User: The target is a ScbR family autoregulator-binding transcription factor from an unclassified Nocardioides.

Target sequence: MAMQDRAIDTREKVLLAAARVFDKHGYVGAGMAEIVLGTGMTRGAVYFHFSSKSDLARTLIERQHATWPAIQKSVESEGLQGLEAVHALIGRLNRQLRDDVTARAAIKLAREAGAIDDDMPSPFDDWCDDIGYRLRQAQLLGQMRTDLDPVTYAGIIVGMFLGVHEFTRIADRELTSGNATVLDPTRYHLDAMWELVLRGLSAR

Starting minibinder: GDEEKKEKKDIFILIFFYLFYLYKQTKSEIIVALDKIDNAGNGGGISDEDFKNLIKKLIILLILKKILKKILKYILKN

The two are predicted to dock like this:
Amino acid sequence: MAMQDRAIDTREKVLLAAARVFDKHGYVGAGMAEIVLGTGMTRGAVYFHFSSKSDLARTLIERQHATWPAIQKSVESEGLQGLEAVHALIGRLNRQLRDDVTARAAIKLAREAGAIDDDMPSPFDDWCDDIGYRLRQAQLLGQMRTDLDPVTYAGIIVGMFLGVHEFTRIADRELTSGNATVLDPTRYHLDAMWELVLRGLSAR
Amino acid sequence: GDEEKKEKKDIFILIFFYLFYLYKQTKSEIIVALDKIDNAGNGGGISDEDFKNLIKKLIILLILKKILKKILKYILKN
């Protein structure tokens, strides 16, 4: 029990150190030497857990991707449907990415999936598919205009969310570096963005 | 009116974030394309099609950056 717990804890330390390096540099720009340094472990100890940079990146992407079904189930368990479900999904994704550096790193890595492996999971595609389904549900419920393509608008919503996330990350890093720069226009709230989306989508 | 001006600003904010997403994605695609070229160890150089696609991405990146700067300047002034 104690030895298994220490091995899991050590593996998580390596993933966390890798996530910080990937979050800073992306996949292509990250090096194993910086990751090893960030763990405080020997190179051999790190490689015991992860054989390569791509192994680390794949693990992080798969971990984040695996959280999506639970996020969807939690929204369904609250009885949310259509546009309310979309709003809740985006909000939960936002909190996950705000609070968890491994999730943030995974999203940055997913933008570079072509450098990692051709068969990488695509969290963006899955989000678009599932949000599109709930937009179609919103049309059936009379919440959303029927002349709008749910597939197209799912892509717009996901893209807008990712844009907000990326812009907010810049502001957060400046605050944590001790710089006095506060980017007030960059502190946009998802609720405000959702209200604008809702005006464009609503049936009346 | 003030409400119409706020609605116009809000529309530009939505456009800004979507375009910012496209800008970041285009930048990542260029990085990946350059990494693939660097790692191709055949000595044959870059194909005409790969070169044309890279140039297209670079042009798109420049246009997006210019548009984003103009939109951001408008948002911050209003």
């Amino acid at each position: 029990m104690a030895m298994q717990d220490r091995a899991i804890d050590t593996r998580e330390k390596v993933l966390l150190a890798a996530a910080r390096v990937f979050d800073k540099h992306g996949y292509v720009g990250a090096g194993m030497a910086e990751i090893v340094l960030g763990t405080g472990m020997t190179r051999g100890a790190v490689y015991f857990h992860f054989s390569s940079k791509s192994d680390l990146a794949r693990t992080l992407i798969e971990r984040q991707h695996a959280t999506w079904p639970a996020i969807q189930k939690s929204v369904e368990s609250e009885g949310l449907q259509g546009l309310e479900a979309v709003h809740a999904l985006i909000g939960r994704l936002n909190r996950q990415l705000r609070d968890d550096v491994t999730a943030r790193a995974a999203i940055k890595l997913a933008r570079e999936a072509g450098a990692i492996d051709d068969d990488m999971p695509s969290p963006f595609d899955d989000w678009c598919d599932d949000i599109g389904y709930r937009l179609r549900q919103a049309q059936l419920l009379g919440q959303m205009r029927t002349d709008l393509d749910p597939v197209t608008y799912a892509g717009i919503i996901v893209g807008m969310f990712l844009g907000v996330h990326e812009f907010t990350r810049i502001a957060d890093r400046e605050l944590t570096s001790g710089n006095a720069t506060v980017l007030d226009p960059t502190r946009y709230h998802l609720d405000a963005m959702w209200e604008l989306v809702l005006r464009g989508l609503s049936a009346r | 009116g003030d409400e119409e001006k706020k609605e116009k600003k809000d529309i530009f904010i939505l456009i800004f974030f979507y375009l910012f997403y496209l800008y970041k994605q285009t930048k990542s695609e260029i990085i990946v394309a350059l990494d693939k070229i660097d790692n191709a160890g055949n000595g044959g150089g870059i194909s005409d099609e790969d070169f044309k696609n890279l140039i297209k991405k670079l042009i798109i990146l420049l246009i997006l950056k210019k548009i984003l700067k103009k939109i951001l300047k408008y948002i911050l002034k209003n």

Expert: All structures and binding changes here are computed, not measured in the lab.

User: What does Tyr21Phe + Ser28Asp do to the binder?

Expert: It scores below the start, which remains the working design. In the binder's first helix, Tyr21 lies against target Gly159 and Leu162, and Ser28 against target Arg111. The variant cannot be placed reliably, so no new contacts explain the drop.

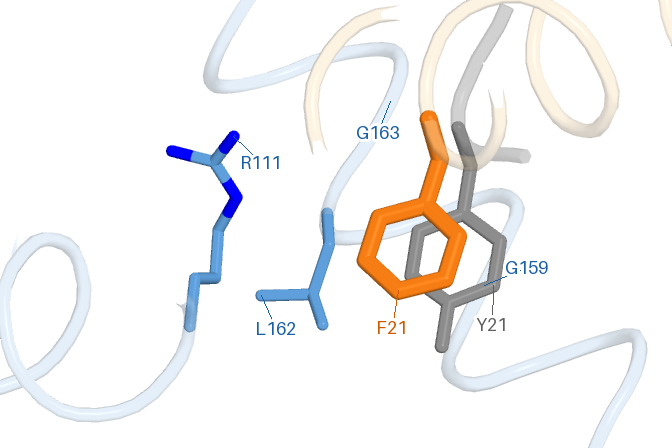
Tyr21Phe near target Arg111, Gly159 and Leu162, with the old side chain gray, the new one orange and target residues blue. Only one of the repeated predictions is pictured each time, with dashes for its possible hydrogen bonds; the discussion ignores those that don't recur across predictions.

User: And Leu14Ile + Glu29Gln?

Expert: Predicted binding is stronger, and this becomes the working design. Ile14 keeps leucine's contacts with target Met160 and Leu196 but loses Met193. Glu29 had no stable partner, whereas Gln29 hydrogen-bonds to the backbone of target Arg111 and touches Ala115. Binder Ser28 also gains a hydrogen bond to Arg111. These bonds may anchor this end of the helix, though neither edit is tested alone.

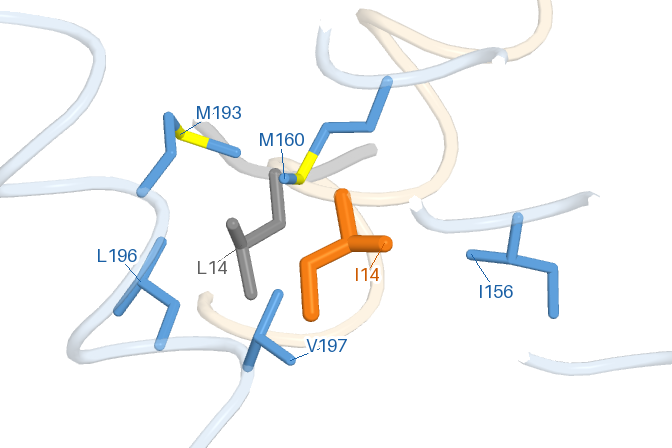
Leu14Ile among target Met160, Met193 and Leu196.

User: What about Phe20Ile + Ile31Val?

Expert: The pair is computed to be strongly unfavorable and is dropped. Binder Phe20 spreads across target Gly163, Glu166, Phe167 and Ile170, while Ile31 touches target Val28. No dependable pose emerges, but both replacements are smaller, so lost packing is a plausible cause.

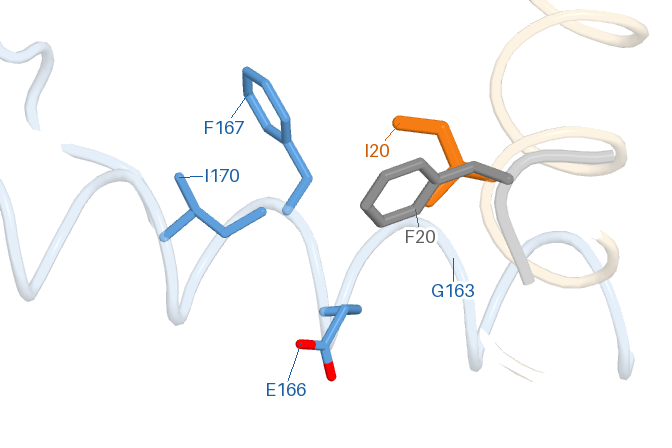
Phe20Ile beside target Gly163, Glu166, Phe167 and Ile170.

User: How does Ile14Gln + Phe16Thr + Tyr18Gly fare?

Expert: It scores far below the working design, with no trustworthy placement, and is discarded. Binder Ile14 meets target Met160 and Leu196, Phe16 meets Phe167, and Tyr18 covers Ile156 and Gly159. The edits probably strip too much hydrophobic surface, and glycine may also loosen the helix.

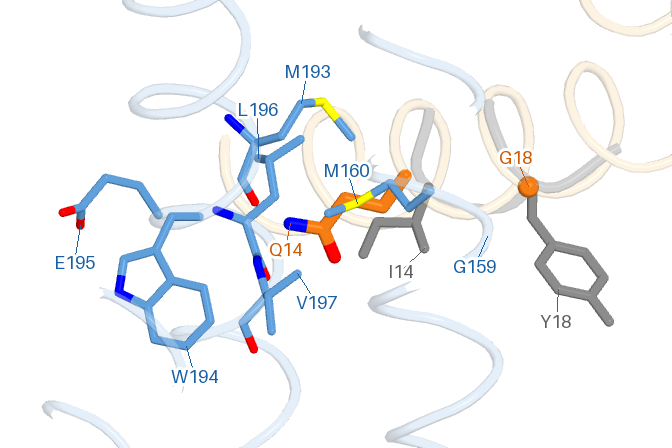
Ile14Gln and Tyr18Gly, overlaid on the earlier pose, near target Gly159, Met160 and Leu196.

User: What does Tyr21Phe + Ser28Asp do on the current working design?

Expert: Here it is predicted to be beneficial, and both edits are kept. Phe21 retains tyrosine's contacts with target Arg111 and Leu162 and adds Phe124 and Gly159, a largely nonpolar site that may suit a ring without a hydroxyl. Asp28 replaces serine's hydrogen bond to Arg111 with a salt bridge, although it sits near the like-charged target Glu112. The same pair scored below the start, so its value seems to depend on binder Ile14, Gln29 or both, perhaps because they steady the pose.

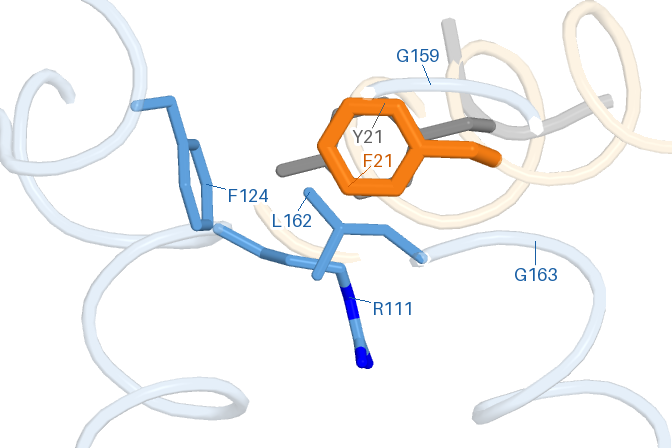
Tyr21Phe among target Arg111, Phe124, Gly159 and Leu162.

User: What happens with Glu7Ile + Phe20Ile + Leu76Tyr?

Expert: Predicted binding is much weaker, so the working design stands. Ile7 loses glutamate's salt bridge to target Arg204. Ile20 reaches only target Gly163, giving up the ring's contacts with Glu166, Phe167, Asp172 and Leu175. Tyr76, in the second helix, touches target Val182 just as leucine did, which makes the other two edits the likelier causes.

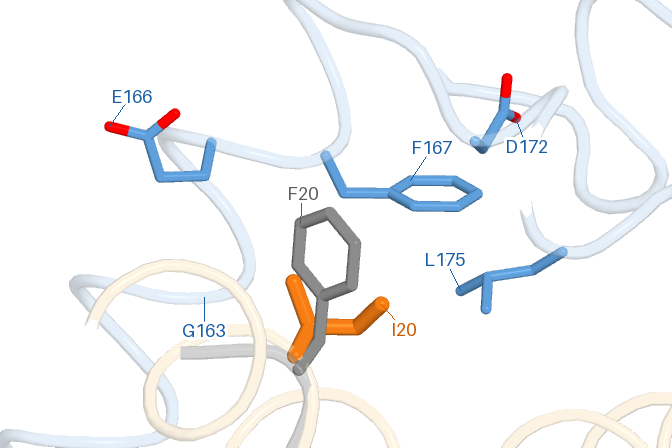
Phe20Ile near target Gly163, Glu166 and Phe167.

User: And Gln25Met + Lys69Asn?

Expert: This is predicted to be highly deleterious and is set aside. Binder Gln25 rests against target Arg111, and Lys69, in the second helix, against target Leu175. The variant's position is uncertain, and these modest contacts do not explain so large a drop.

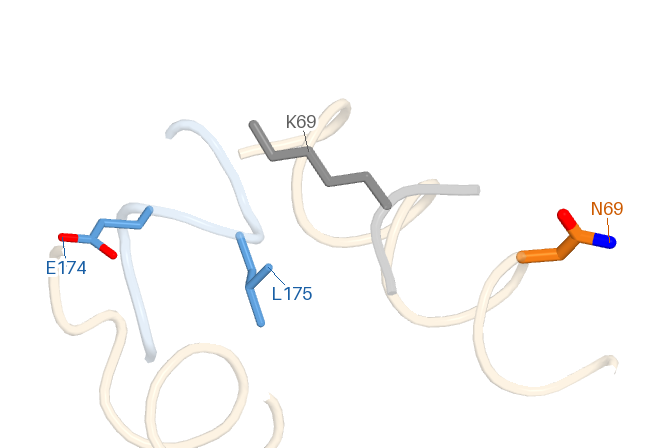
Lys69Asn, overlaid on the earlier pose, near target Glu174 and Leu175.

User: What does Tyr18Arg + Phe20Ala give?

Expert: It scores far below the working design and is not kept. Binder Tyr18 covers target Gly155, Ile156 and Gly159, and Phe20 covers the stretch around Gly163. Glycines leave exposed patches of helix where a ring can lie flat. No reliable pose is found, but a flexible charged chain and a methyl group presumably cover these patches poorly.

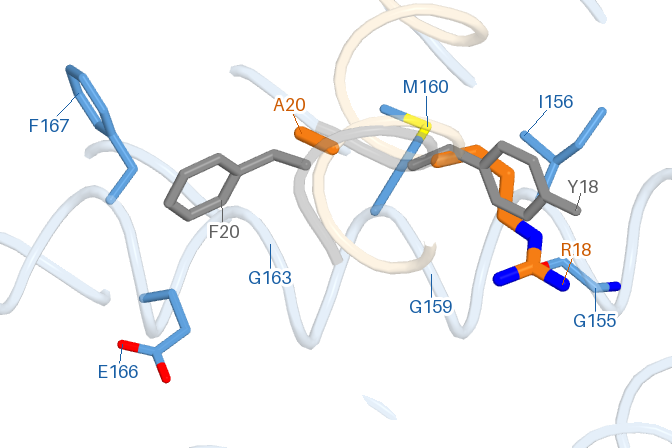
Tyr18Arg and Phe20Ala along target Ile156, Gly159, Gly163 and Phe167.

User: How about Ile11Trp + Lys24Arg + Lys27Leu?

Expert: The set is computed to be favorable and becomes the working design. Ile11 had no lasting contact, but the larger Trp11 reaches target Tyr153, Gly200 and Leu201. Arg24 trades lysine's salt bridge with target Asp172 for one with Glu166 and touches Ile170, though it nears the positive Arg111 and Arg169. Leu27 gives up a faint contact with target Glu174. Elsewhere, binder Glu7 gains a salt bridge to target Arg145, and binder Ile15 meets target Ile156. The tryptophan's packing is a plausible contributor, but its share is not isolated.

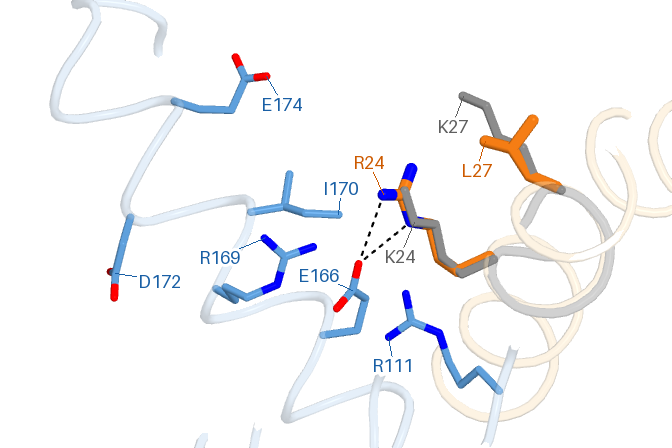
Lys24Arg and Lys27Leu near target Glu166, Arg169, Ile170 and Glu174.

User: What about Ile59Ala + Lys77Ser?

Expert: It is predicted to be neutral and is not carried forward. Both positions lie in the binder's second helix, without stable target contacts before or after. Binder Lys36 picks up a contact with target Ile116, to no evident benefit.

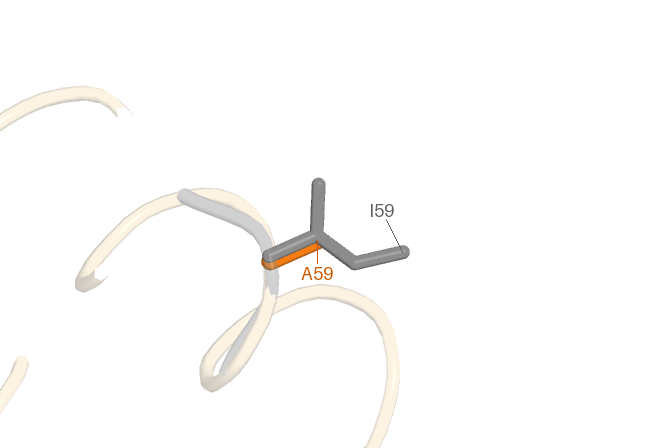
Ile59Ala, with no target residue close enough to draw.

User: And Glu7Arg + Phe17Leu + Phe21Leu?

Expert: Predicted binding is far weaker, so the edits are dropped. Binder Glu7 pairs with target Arg145 and Arg204, which would likely repel an arginine. Phe17 nestles among target Met160, Gly163, Val164, Phe167, Tyr188 and Met193, and Phe21 sits by Phe124 and Leu162. Leucines may underfill both sites. With no credible pose, the loss cannot be assigned to any one edit.

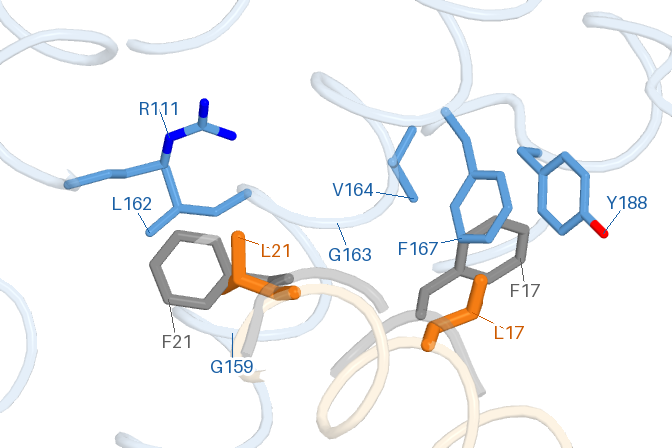
Phe17Leu and Phe21Leu near target Gly159, Leu162, Val164, Phe167 and Tyr188.

User: What does Ile13Thr + Lys69Glu do?

Expert: It scores about level with the working design, which stays. Thr13 keeps isoleucine's contacts with target Tyr188, Met193 and Leu196, suggesting that a smaller branched side chain suffices. Binder position 69 now has no stable partner with either charge. Binder Phe17 additionally touches target Leu183.

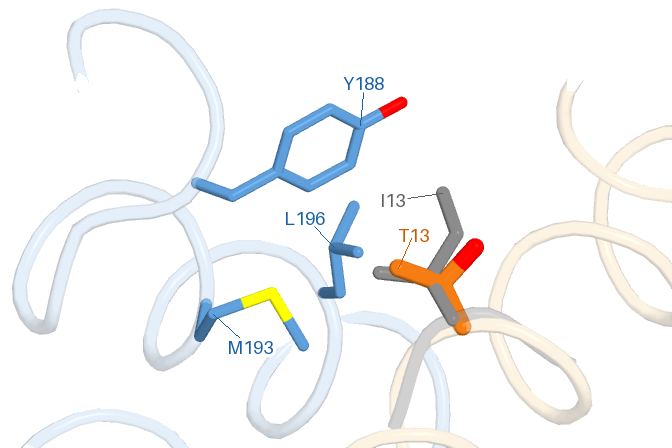
Ile13Thr against target Tyr188, Met193 and Leu196.

User: How does Lys6Gln + Ile15Leu + Ile55Lys fare?

Expert: Predicted binding is essentially unchanged, and the edits are left out. Gln6 grazes target Arg199, where lysine had no stable contact. Leu15 loses isoleucine's contact with target Ile156, which therefore seems dispensable. Binder position 55, in the second helix, engages the target in neither form.

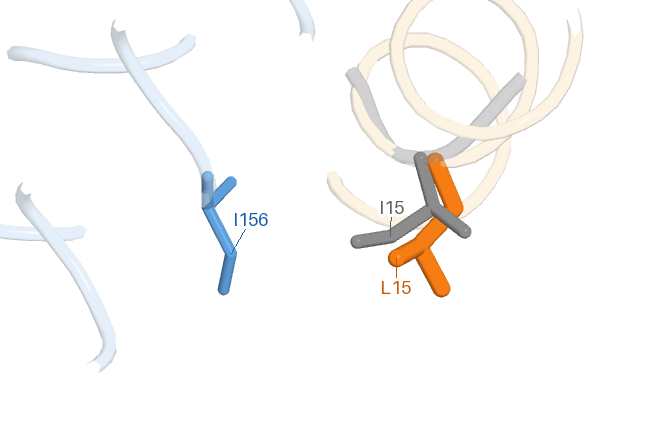
Ile15Leu beside target Ile156.

User: What happens with Gln25Gly + Gln29Asn?

Expert: The pair is computed to be unfavorable and is not adopted. Gly25 only brushes target Arg111, against which glutamine rested. The shorter Asn29 keeps the hydrogen bond to Arg111's backbone and adds one to target Ala115's, but loses contact with Glu112. Binder Arg24 also moves away from Arg111's like charge. Reduced packing, or glycine's flexibility in a helix, may outweigh those gains.

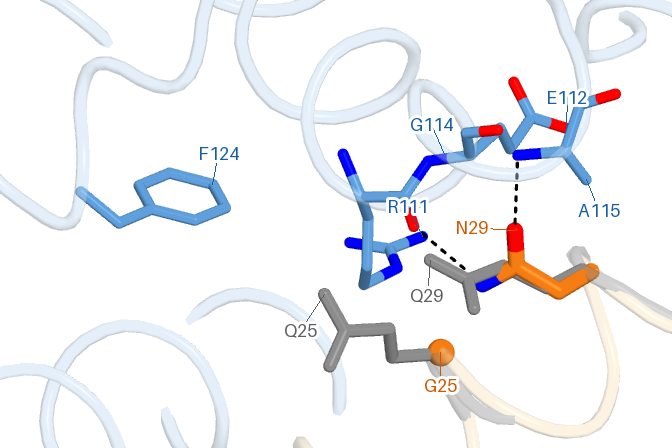
Gln25Gly and Gln29Asn near target Arg111, Glu112 and Ala115.

User: And Ile31Thr + Ala33Thr?

Expert: This is predicted to be neutral, so the working design is unchanged. Thr31 touches target Val28 as isoleucine did, and Thr33 skims target Ala115, where alanine had no stable contact. This tolerance at binder position 31 hints that Phe20Ile was the costlier part of Phe20Ile + Ile31Val.

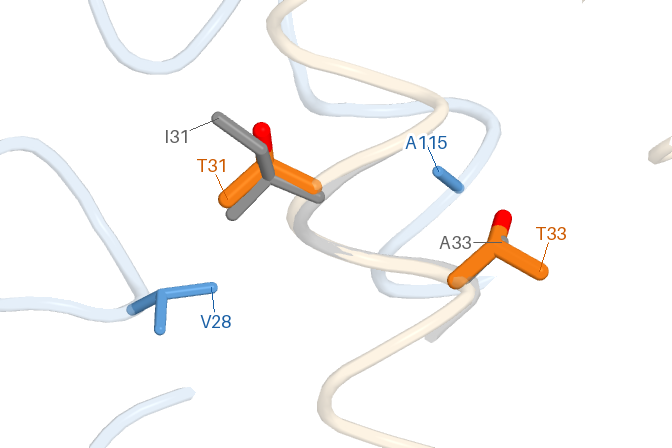
Ile31Thr and Ala33Thr near target Val28 and Ala115.

User: Which design is best overall, and what does this target want?

Expert: The best is the working design, carrying Ile11Trp + Leu14Ile + Tyr21Phe + Lys24Arg + Lys27Leu + Ser28Asp + Glu29Gln. It scores far above the start, with a confidently predicted interface.

Final sequence: GDEEKKEKKDWFIIIFFYLFFLYRQTLDQIIVALDKIDNAGNGGGISDEDFKNLIKKLIILLILKKILKKILKYILKN

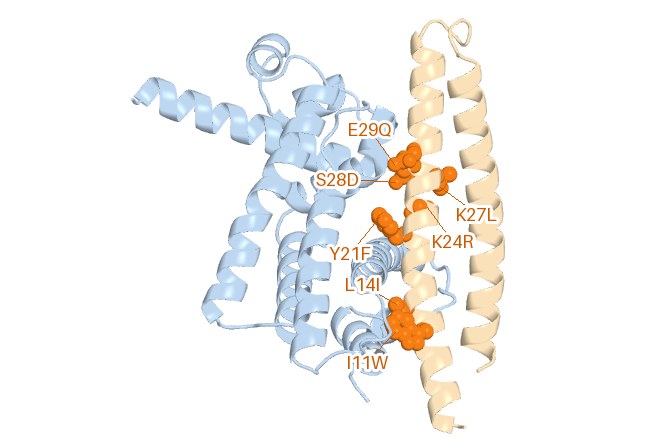
The final complex, with the target pale blue, the binder pale orange and side chains that differ from the start as orange spheres.

The predictions favor a first helix that lays aromatic rings along the target's glycine-rich helix, from Gly155 to Phe167. Binder Phe17, Tyr18, Phe20 and Phe21 form this core. Beside it, hydrophobic Ile14 meets target Met160 and Leu196, and bulky Trp11 reaches target Tyr153 and Leu201.

Around the core, they favor matched polar groups: binder Glu7 for target Arg145 and Arg204, binder Arg24 for target Glu166, and binder Gln25, Asp28 and Gln29 around target Arg111. Binder positions 13 and 31 tolerate threonine, 15 tolerates leucine, and the second helix makes little contact.

They disfavor variants that replace the core rings with nonaromatic side chains, remove the negative charge at binder position 7, replace Gln25 or put glycine in the first helix. Because edits came in groups, each position's role is an inference, and a pair that scores below one design can score above another.